The binder, an antibody Fv, covered a patch of 8-oxo-dGTP diphosphatase from Granulosicoccus where a loop runs into a helix beside several strands. The heavy chain lay mainly over the loop and helix, and the light chain mainly over the strands.

Target sequence, possibly a single domain: MKTIDVVAGVIFNGSGDKVLLALRKPEQHQGNRWEFPGGKLEAGEALQDGLVRELQEEIGIVVTQCQPRTIIEHSYPDKQVRLHFWDVTAFEGEPAGCEGQTLRWLALAELGALEFPEANQAIVNELLAAAIK

Starting design: VH: EVQLQESGPSLVKPSQTLSLTCSVTGDSVTRSDWSWIRKFPGNKLEYMGYIRSRGLTNYHPSLKSRISITRDTSKNQYYLQLNSVTTEDTATYYCASLGLGVWGAGTTVTVSS VL: DIVLTQSPATLSVTPGDSVSLSCRASQSILEYLHWYQQKSHESPRLLIKYAKTLESGIPSRFSGSGSGTDFTLSINSVETEDFGMYFCQQDATKPFTFGGGTKLEIK

A model of the two together, with the target as the first chain:
């Protein structure tokens, strides 16, 4: 069984109280669910470089400061996925849905009100717990 | 199957530039991050830097004034240049892709008068 | 720079013994710690990625554990082909760094 590495950004605003999320359209696979921007690593690609590439391609930002946050493994019937979540704490450019997705800044405390894919629930819970602090 | 092979001089004089070549087979030099790593006498390993698939480079801060990593896509090779070497640069030099988990066999370079 | 400290520097054992090798990071690197084996006259061989994930083709007698700053490579029932050098490596923070190594040798 092959493991697929995926990198995703937990992208904070300047004050650090909000994160940037994307909403897929209703007619797309997993429509109406929120997601953290990111994508599959290319073969041989370093994780930070893959994060920077994916975020530039998908939302048009140039990451200037990031660090690893957590790794989440999730099993599907035909594959294993390793999700690498990285905090993005500084970037240049204005986020835009370069692939047609809707982007929203959401306060960390409000994350519990949204629907996320099952694989993302652990990171959502972690971020919610930090916001209550 | 991806394979890496280092080539270059085994002896370089102090103050000269060390130049090494890595020949890549089984993948394109434009498709991965490609690294140079060296092992000093005494088995200490140092990650020197890499060139990204898109051509940007990242260097160890202690080397950034002396190091250059470049590539030639037509030959499917990438290169190390290390300027102003001293005897402390004596090491076995490896080309590698850490993401693919592949390393060359290494080439030993001695810096001596 | 993140310093990775490996201990012991040398471990002398008899084939069949079980052993643990330590790697400690100067600050948290989460699970971004990888283990390599290097036998004499060979290139390094990746054993374990992300602290715990055994690479394809690596015998199951190898295992990894740890997170944050304290990591362990375990070999259950050492075989004669296991003698050599073992290095840990981190890629959580640039520059990427290696530990000083542990030599596993026959007693």

The loop presented target A43 and G44 between acidic neighbours, and the helix presented L47, D49 and R53. The strands offered a largely nonpolar surface of P68, I71, H84 and W86, with R82 alongside. Numbering is sequential along each chain, not by an antibody scheme, and residues not marked heavy or light are the target's.

All structures and outcomes here were computed, and none was measured in an experiment. Each mutant was made from, and compared with, the best design so far, called the parent.

## Mutant 1: heavy 97

The first replacement was S to T at heavy position 97, in CDR-H3, where the serine only grazed target G44. The mutant scored far below the parent and was dropped. No reliable pose emerged. The added methyl may have disturbed the base of the CDR, but the contacts offered no explanation.

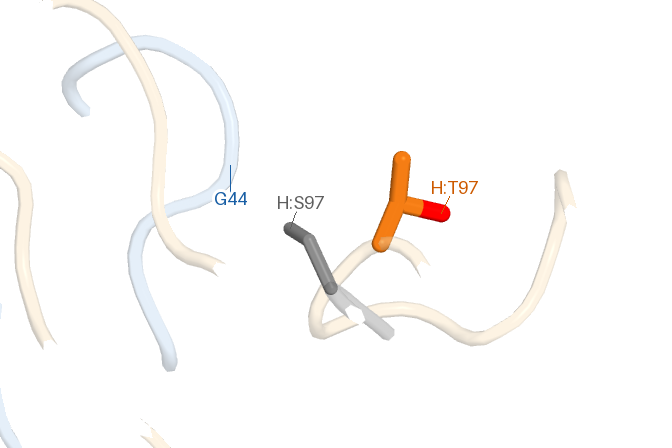
Heavy S to T at position 97 near target G44, with the old side chain gray, the new one orange and the target blue. Each close-up shows one of several predicted models, with close polar atoms joined by dashes; some don't hold up in repeat predictions, and the text doesn't count them.

## Mutant 2: heavy 52

In CDR-H2, heavy position 52 went from R to N. The arginine had packed against target D49, formed a salt bridge with it and hydrogen-bonded to its backbone. Predicted affinity was higher, and this mutant became the parent. The asparagine hardly reached D49, and light K94 also lost its salt bridge to that residue. These losses did not account for the gain, though removing a long, positive side chain near target R53 may have helped.

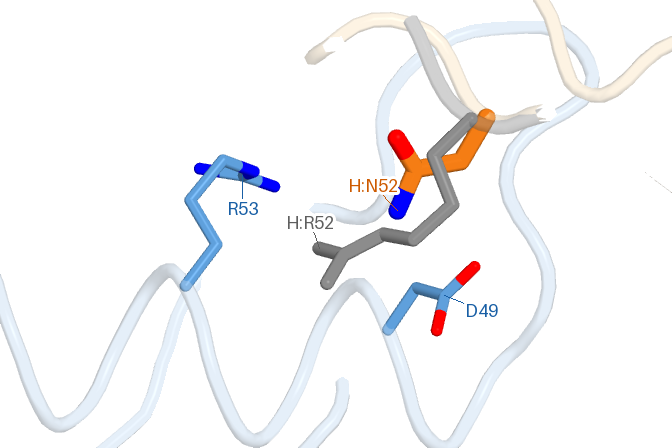
Heavy R to N at position 52, with target D49 and R53.

## Mutant 3: heavy 54 and 99

This mutant combined R to V at heavy position 54 with G to R at heavy position 99. The arginine had only brushed target R53 and E57, and the glycine G44. The pair was predicted to impair binding severely and was discarded. The model could not place the binder with confidence. An arginine may not have fitted where CDR-H3 approached the target loop, but neither replacement was tested alone.

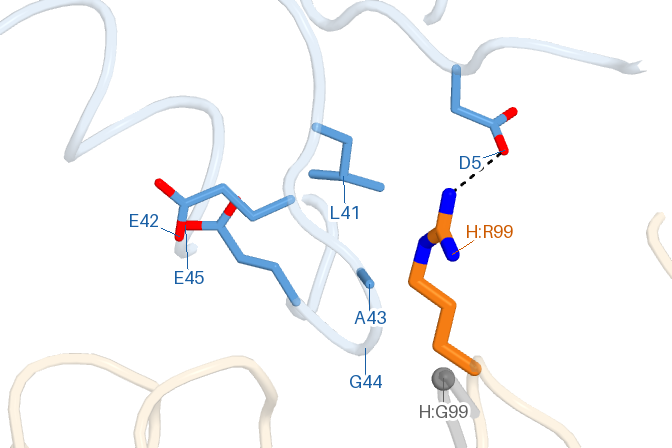
Heavy G to R at position 99, with target D5 and L41 through E45.

## Mutant 4: heavy 32 and light 32

S to D at heavy position 32 came with Y to F at light position 32. The serine had hydrogen-bonded to the backbone of target G44. The tyrosine had packed on L47, P68, I71 and H84 and hydrogen-bonded to H84 and W86. Predicted affinity was much lower, so the parent stayed. There was no dependable pose to inspect. Phenylalanine lacks the tyrosine's hydroxyl, and aspartate brought negative charge toward an acidic loop, so either could have been responsible.

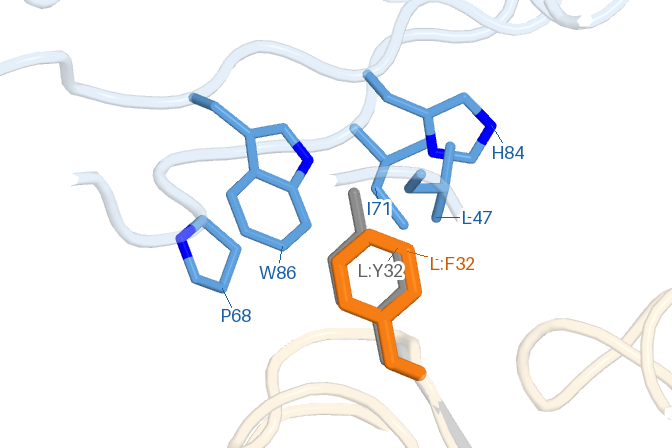
Light Y to F at position 32, laid onto the parent's pose, with target L47, P68, I71, H84 and W86.

## Mutant 5: heavy 33

Heavy position 33, in CDR-H1, changed from D to N. The aspartate had made a backbone-to-backbone hydrogen bond with target G44, bonded to the backbone of A46 and packed on E45, close to the like charge of D49. The mutant scored about level with the parent, which was retained. Asparagine kept the G44 bond and the E45 packing, added packing on G44 and hydrogen-bonded to D49. The A46 bond disappeared, as did that from heavy S32 to G44, perhaps cancelling any relief from charge repulsion.

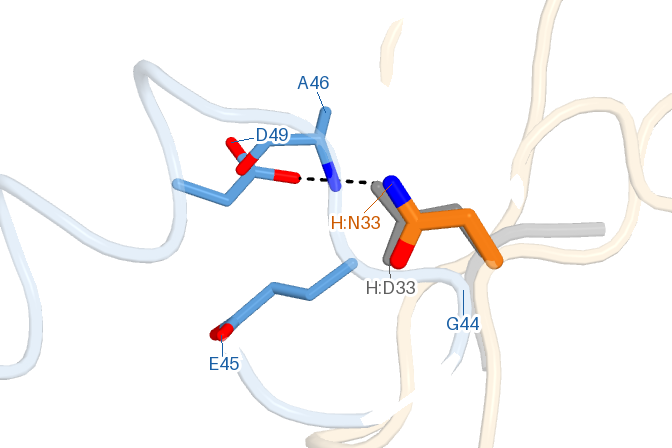
Heavy D to N at position 33, with target G44, E45, A46 and D49.

## Mutant 6: heavy 52 and light 32

Here N to R at heavy position 52 was paired with Y to L at light position 32. The asparagine had scarcely met target D49, while the tyrosine had packed on the nonpolar patch and bonded to H84 and W86. Together they were expected to hurt greatly, and neither was kept.

Leucine still packed on L47, P68 and I71 but no longer reached H84 or W86. The arginine packed on D49 and formed a salt bridge with E45, while sitting near the positive R53. Light K94 regained its bridge to D49, but heavy D33 lost its bonds to G44 and A46. Both replacements plausibly contributed, since arginine had already fared worse than asparagine here.

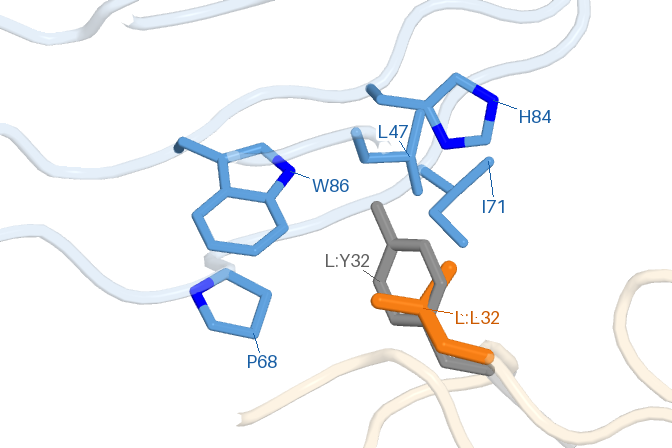
Light Y to L at position 32, with target L47, P68, I71, H84 and W86.

## Mutant 7: heavy 32

The replacement was S to K at heavy position 32, whose serine hydrogen-bonded to the backbone of target G44. It was predicted to impair binding and was set aside. Lysine packed on A43 and G44 without making that bond or finding a salt bridge. A short hydroxyl probably suited the exposed backbone better than a long side chain did.

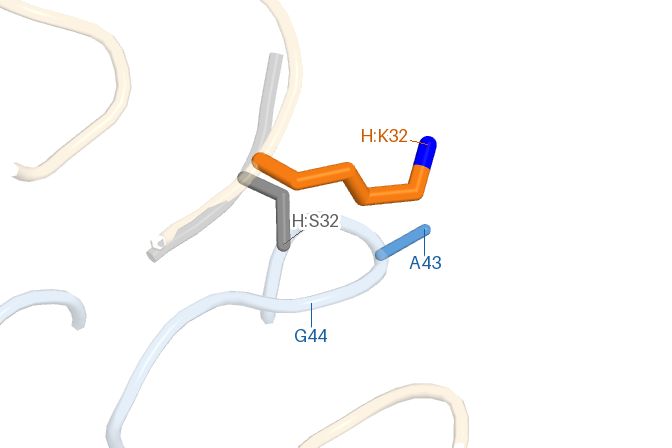
Heavy S to K at position 32, with target A43 and G44.

## Mutant 8: heavy 32 and light 30

S to Q at heavy position 32 accompanied L to M at light position 30, in CDR-L1. The serine had bonded to the target G44 backbone, and the leucine had packed on P68 and R69. This mutant scored below the parent and went no further. Methionine extended the packing to T70. Glutamine, like lysine, traded the hydrogen bond for packing on A43 and G44, and heavy L100 lost contact with A43. That resemblance suggested a cost at heavy 32, although the two effects were not separated.

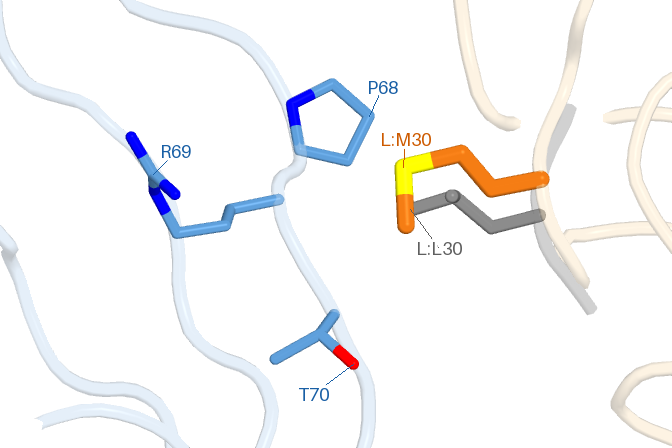
Light L to M at position 30, with target P68, R69 and T70.

## Mutant 9: heavy 50

Heavy position 50, in CDR-H2, went from Y to F. The tyrosine had packed on target D49 and hydrogen-bonded to it. Predicted affinity was lower, and the parent stood. Phenylalanine kept the packing but not the bond, probably leaving the carboxylate against a nonpolar ring with no polar compensation.

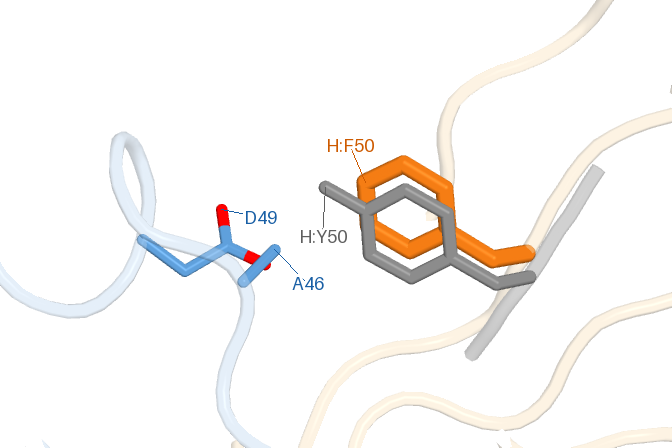
Heavy Y to F at position 50, with target A46 and D49.

## Mutant 10: heavy and light 50 and 53

The heavy chain received Y to A at position 50 and S to I at position 53, and the light chain Y to F at position 50 and T to D at position 53. Heavy Y50 had packed on and bonded to target D49, and heavy S53 had just skimmed E42. Light Y50 had packed on L47, R82 and H84, and light T53 had hydrogen-bonded to R82. The set was predicted to improve binding, and all four were carried forward.

Heavy A50 made no stable contact, while heavy I53 packed on E42 and E45. Light F50 preserved the tyrosine's packing, and light D53 formed a salt bridge with R82 despite the nearby E73. Light K94 again bridged to D49, heavy S32 bonded to the A43 backbone, and heavy D33 came near the charge of E45. The new packing and salt bridges may have outweighed the lost bond to D49, but no single replacement could be credited.

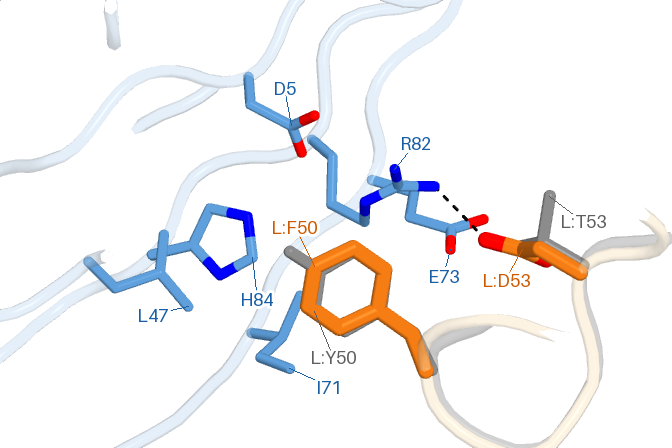
Light Y to F at position 50 and T to D at position 53, with target D5, L47, I71, E73, R82 and H84.

## Mutant 11: heavy 33

Next came D to Y at heavy position 33. The aspartate had bonded to the target backbone at G44 and A46 and packed on E45, near the charges of E45 and D49. The replacement was expected to hurt badly and was rejected. Tyrosine kept the G44 bond but only packed on A46. Heavy S32 lost its bond to A43, heavy I53 its packing on E42, and light F96 its packing on A46. Since asparagine had been tolerated, bulk was a likelier cause than loss of charge.

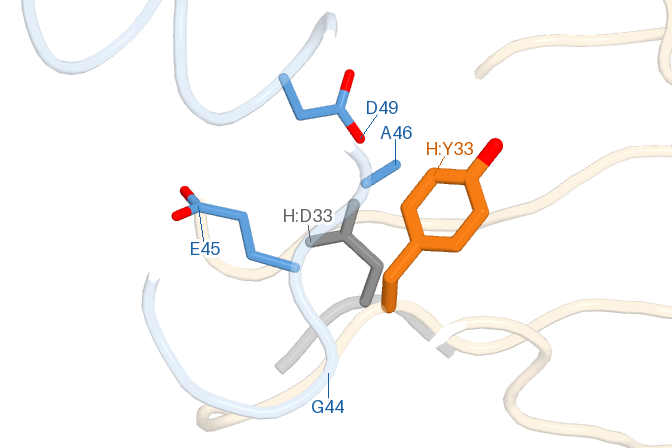
Heavy D to Y at position 33, with target G44, E45, A46 and D49.

## Mutant 12: heavy 52 and 100

N to S at heavy position 52 was joined by L to G at heavy position 100. The asparagine had by now been packing on target D49, and the leucine on A43 and G44. Predicted affinity was essentially unchanged, and the parent was kept. Serine still packed on D49, whereas glycine made only marginal contact with G44. Heavy D33 gained packing on D49 and lost its backbone bond to G44. The leucine's packing seemed dispensable, unless the serine offset its loss.

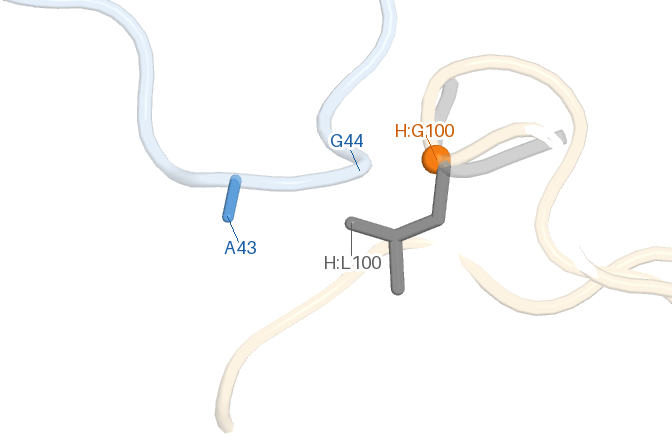
Heavy L to G at position 100, with target A43 and G44.

## Mutant 13: light 92

In CDR-L3, light position 92 changed from A to I. The alanine had lain at the fringe of target P68 and W86. The mutant scored below the parent and was not pursued. Isoleucine packed on P68, but light Y32 lost its own P68 packing and its bond to W86, and light L30 lost R69. The branched side chain probably crowded CDR-L1 out of better contacts.

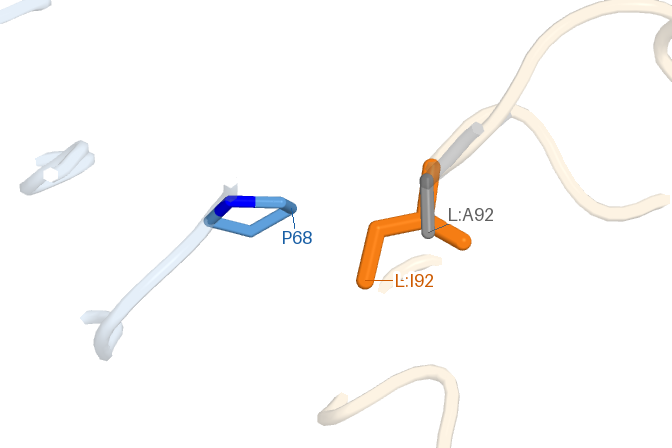
Light A to I at position 92, with target P68.

## Mutant 14: heavy 54

This replacement was R to Y at heavy position 54, where the arginine had been packing on target R53 and hydrogen-bonding to Q56. It was predicted to impair binding, leaving the parent in place. Tyrosine retained the packing and bonded to E57 instead. Heavy D33 gained packing on D49, and heavy S32 lost its bond to A43. These exchanges did not clearly explain the result, though positive charge may have suited this largely acidic region.

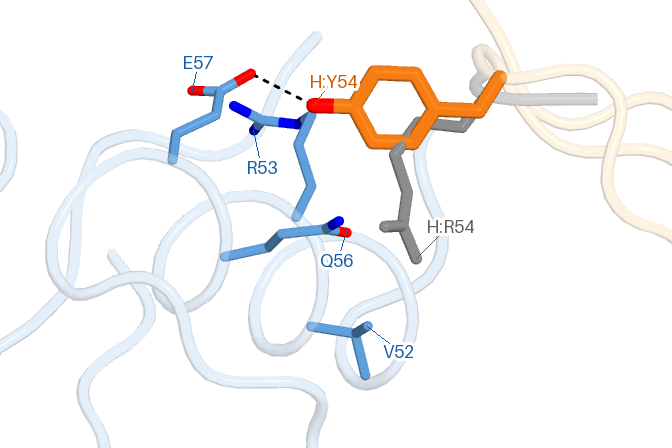
Heavy R to Y at position 54, with target V52, R53, Q56 and E57.

## Mutant 15: light 30 and 31

L to A at light position 30 was combined with E to G at light position 31. The leucine had packed on target P68 and R69, and the glutamate had barely reached I71. Predicted affinity was higher, and both replacements were kept.

Alanine packed only on P68, and glycine remained marginal to I71. However, light F50 gained packing on I71 and light A92 on P68. Light K49 came near the like charge of R82, heavy S32 lost its A43 bond, heavy N52 lost its D49 packing, and heavy D33 no longer sat near the charge of E45. Trimming CDR-L1 may have let its neighbours settle onto the strands, although the share of each replacement was unknown.

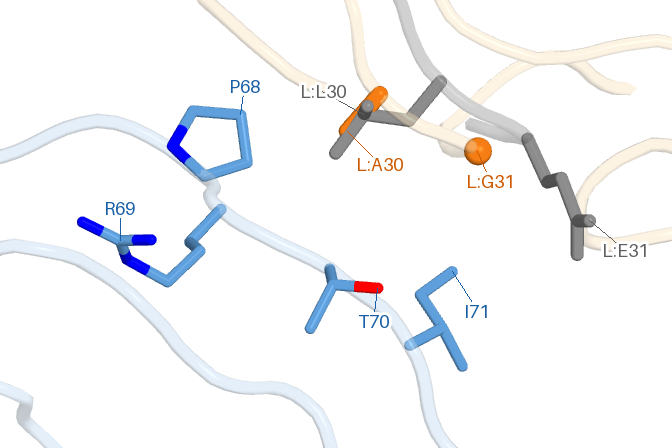
Light L to A at position 30 and E to G at position 31, with target P68, R69, T70 and I71.

## What the predictions favored

Mutant 15 was the best design overall. It scored far above the start and had a confidently modelled interface. It carried heavy A50, N52 and I53, and light A30, G31, F50 and D53.

Final design: VH: EVQLQESGPSLVKPSQTLSLTCSVTGDSVTRSDWSWIRKFPGNKLEYMGAINIRGLTNYHPSLKSRISITRDTSKNQYYLQLNSVTTEDTATYYCASLGLGVWGAGTTVTVSS VL: DIVLTQSPATLSVTPGDSVSLSCRASQSIAGYLHWYQQKSHESPRLLIKFAKDLESGIPSRFSGSGSGTDFTLSINSVETEDFGMYFCQQDATKPFTFGGGTKLEIK

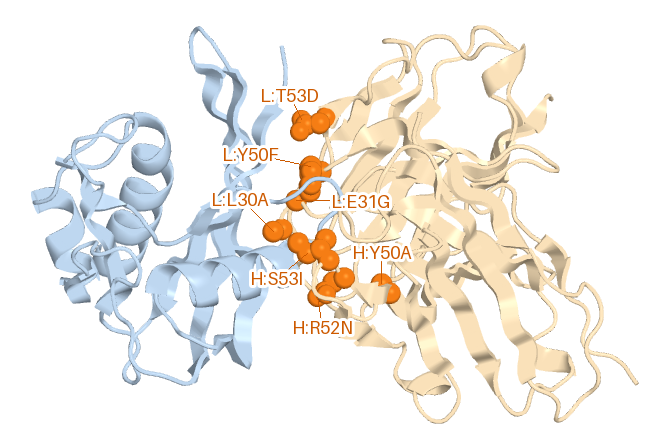
The whole final complex, with the target pale blue, the binder pale orange and side chains that differ from the start shown as orange spheres.

On the target's strands, the predictions favored tyrosine at light 32, covering L47, P68 and I71 while hydrogen-bonding to H84 and W86, although it was never replaced alone. An aromatic ring at light 50 extended that packing, and small residues at light 30, 31 and 92 appeared to leave room for it. Complementary charges flanked the patch, with light D53 against target R82 and light K94 against D49.

Along the target loop, the predictions favored short polar residues that could bond to its backbone: serine at heavy 32 and aspartate at heavy 33, where asparagine did about as well. Isoleucine at heavy 53 added packing on E42 and E45 as part of a favorable set. Near the helix, asparagine beat arginine at heavy 52, and arginine beat tyrosine at heavy 54.

The predictions argued against long or bulky side chains at heavy 32, heavy 33 and light 92, and against phenylalanine at heavy 50 facing D49. They also warned against enlarging heavy 97 and, less certainly, heavy 99, even though both hardly touched the target.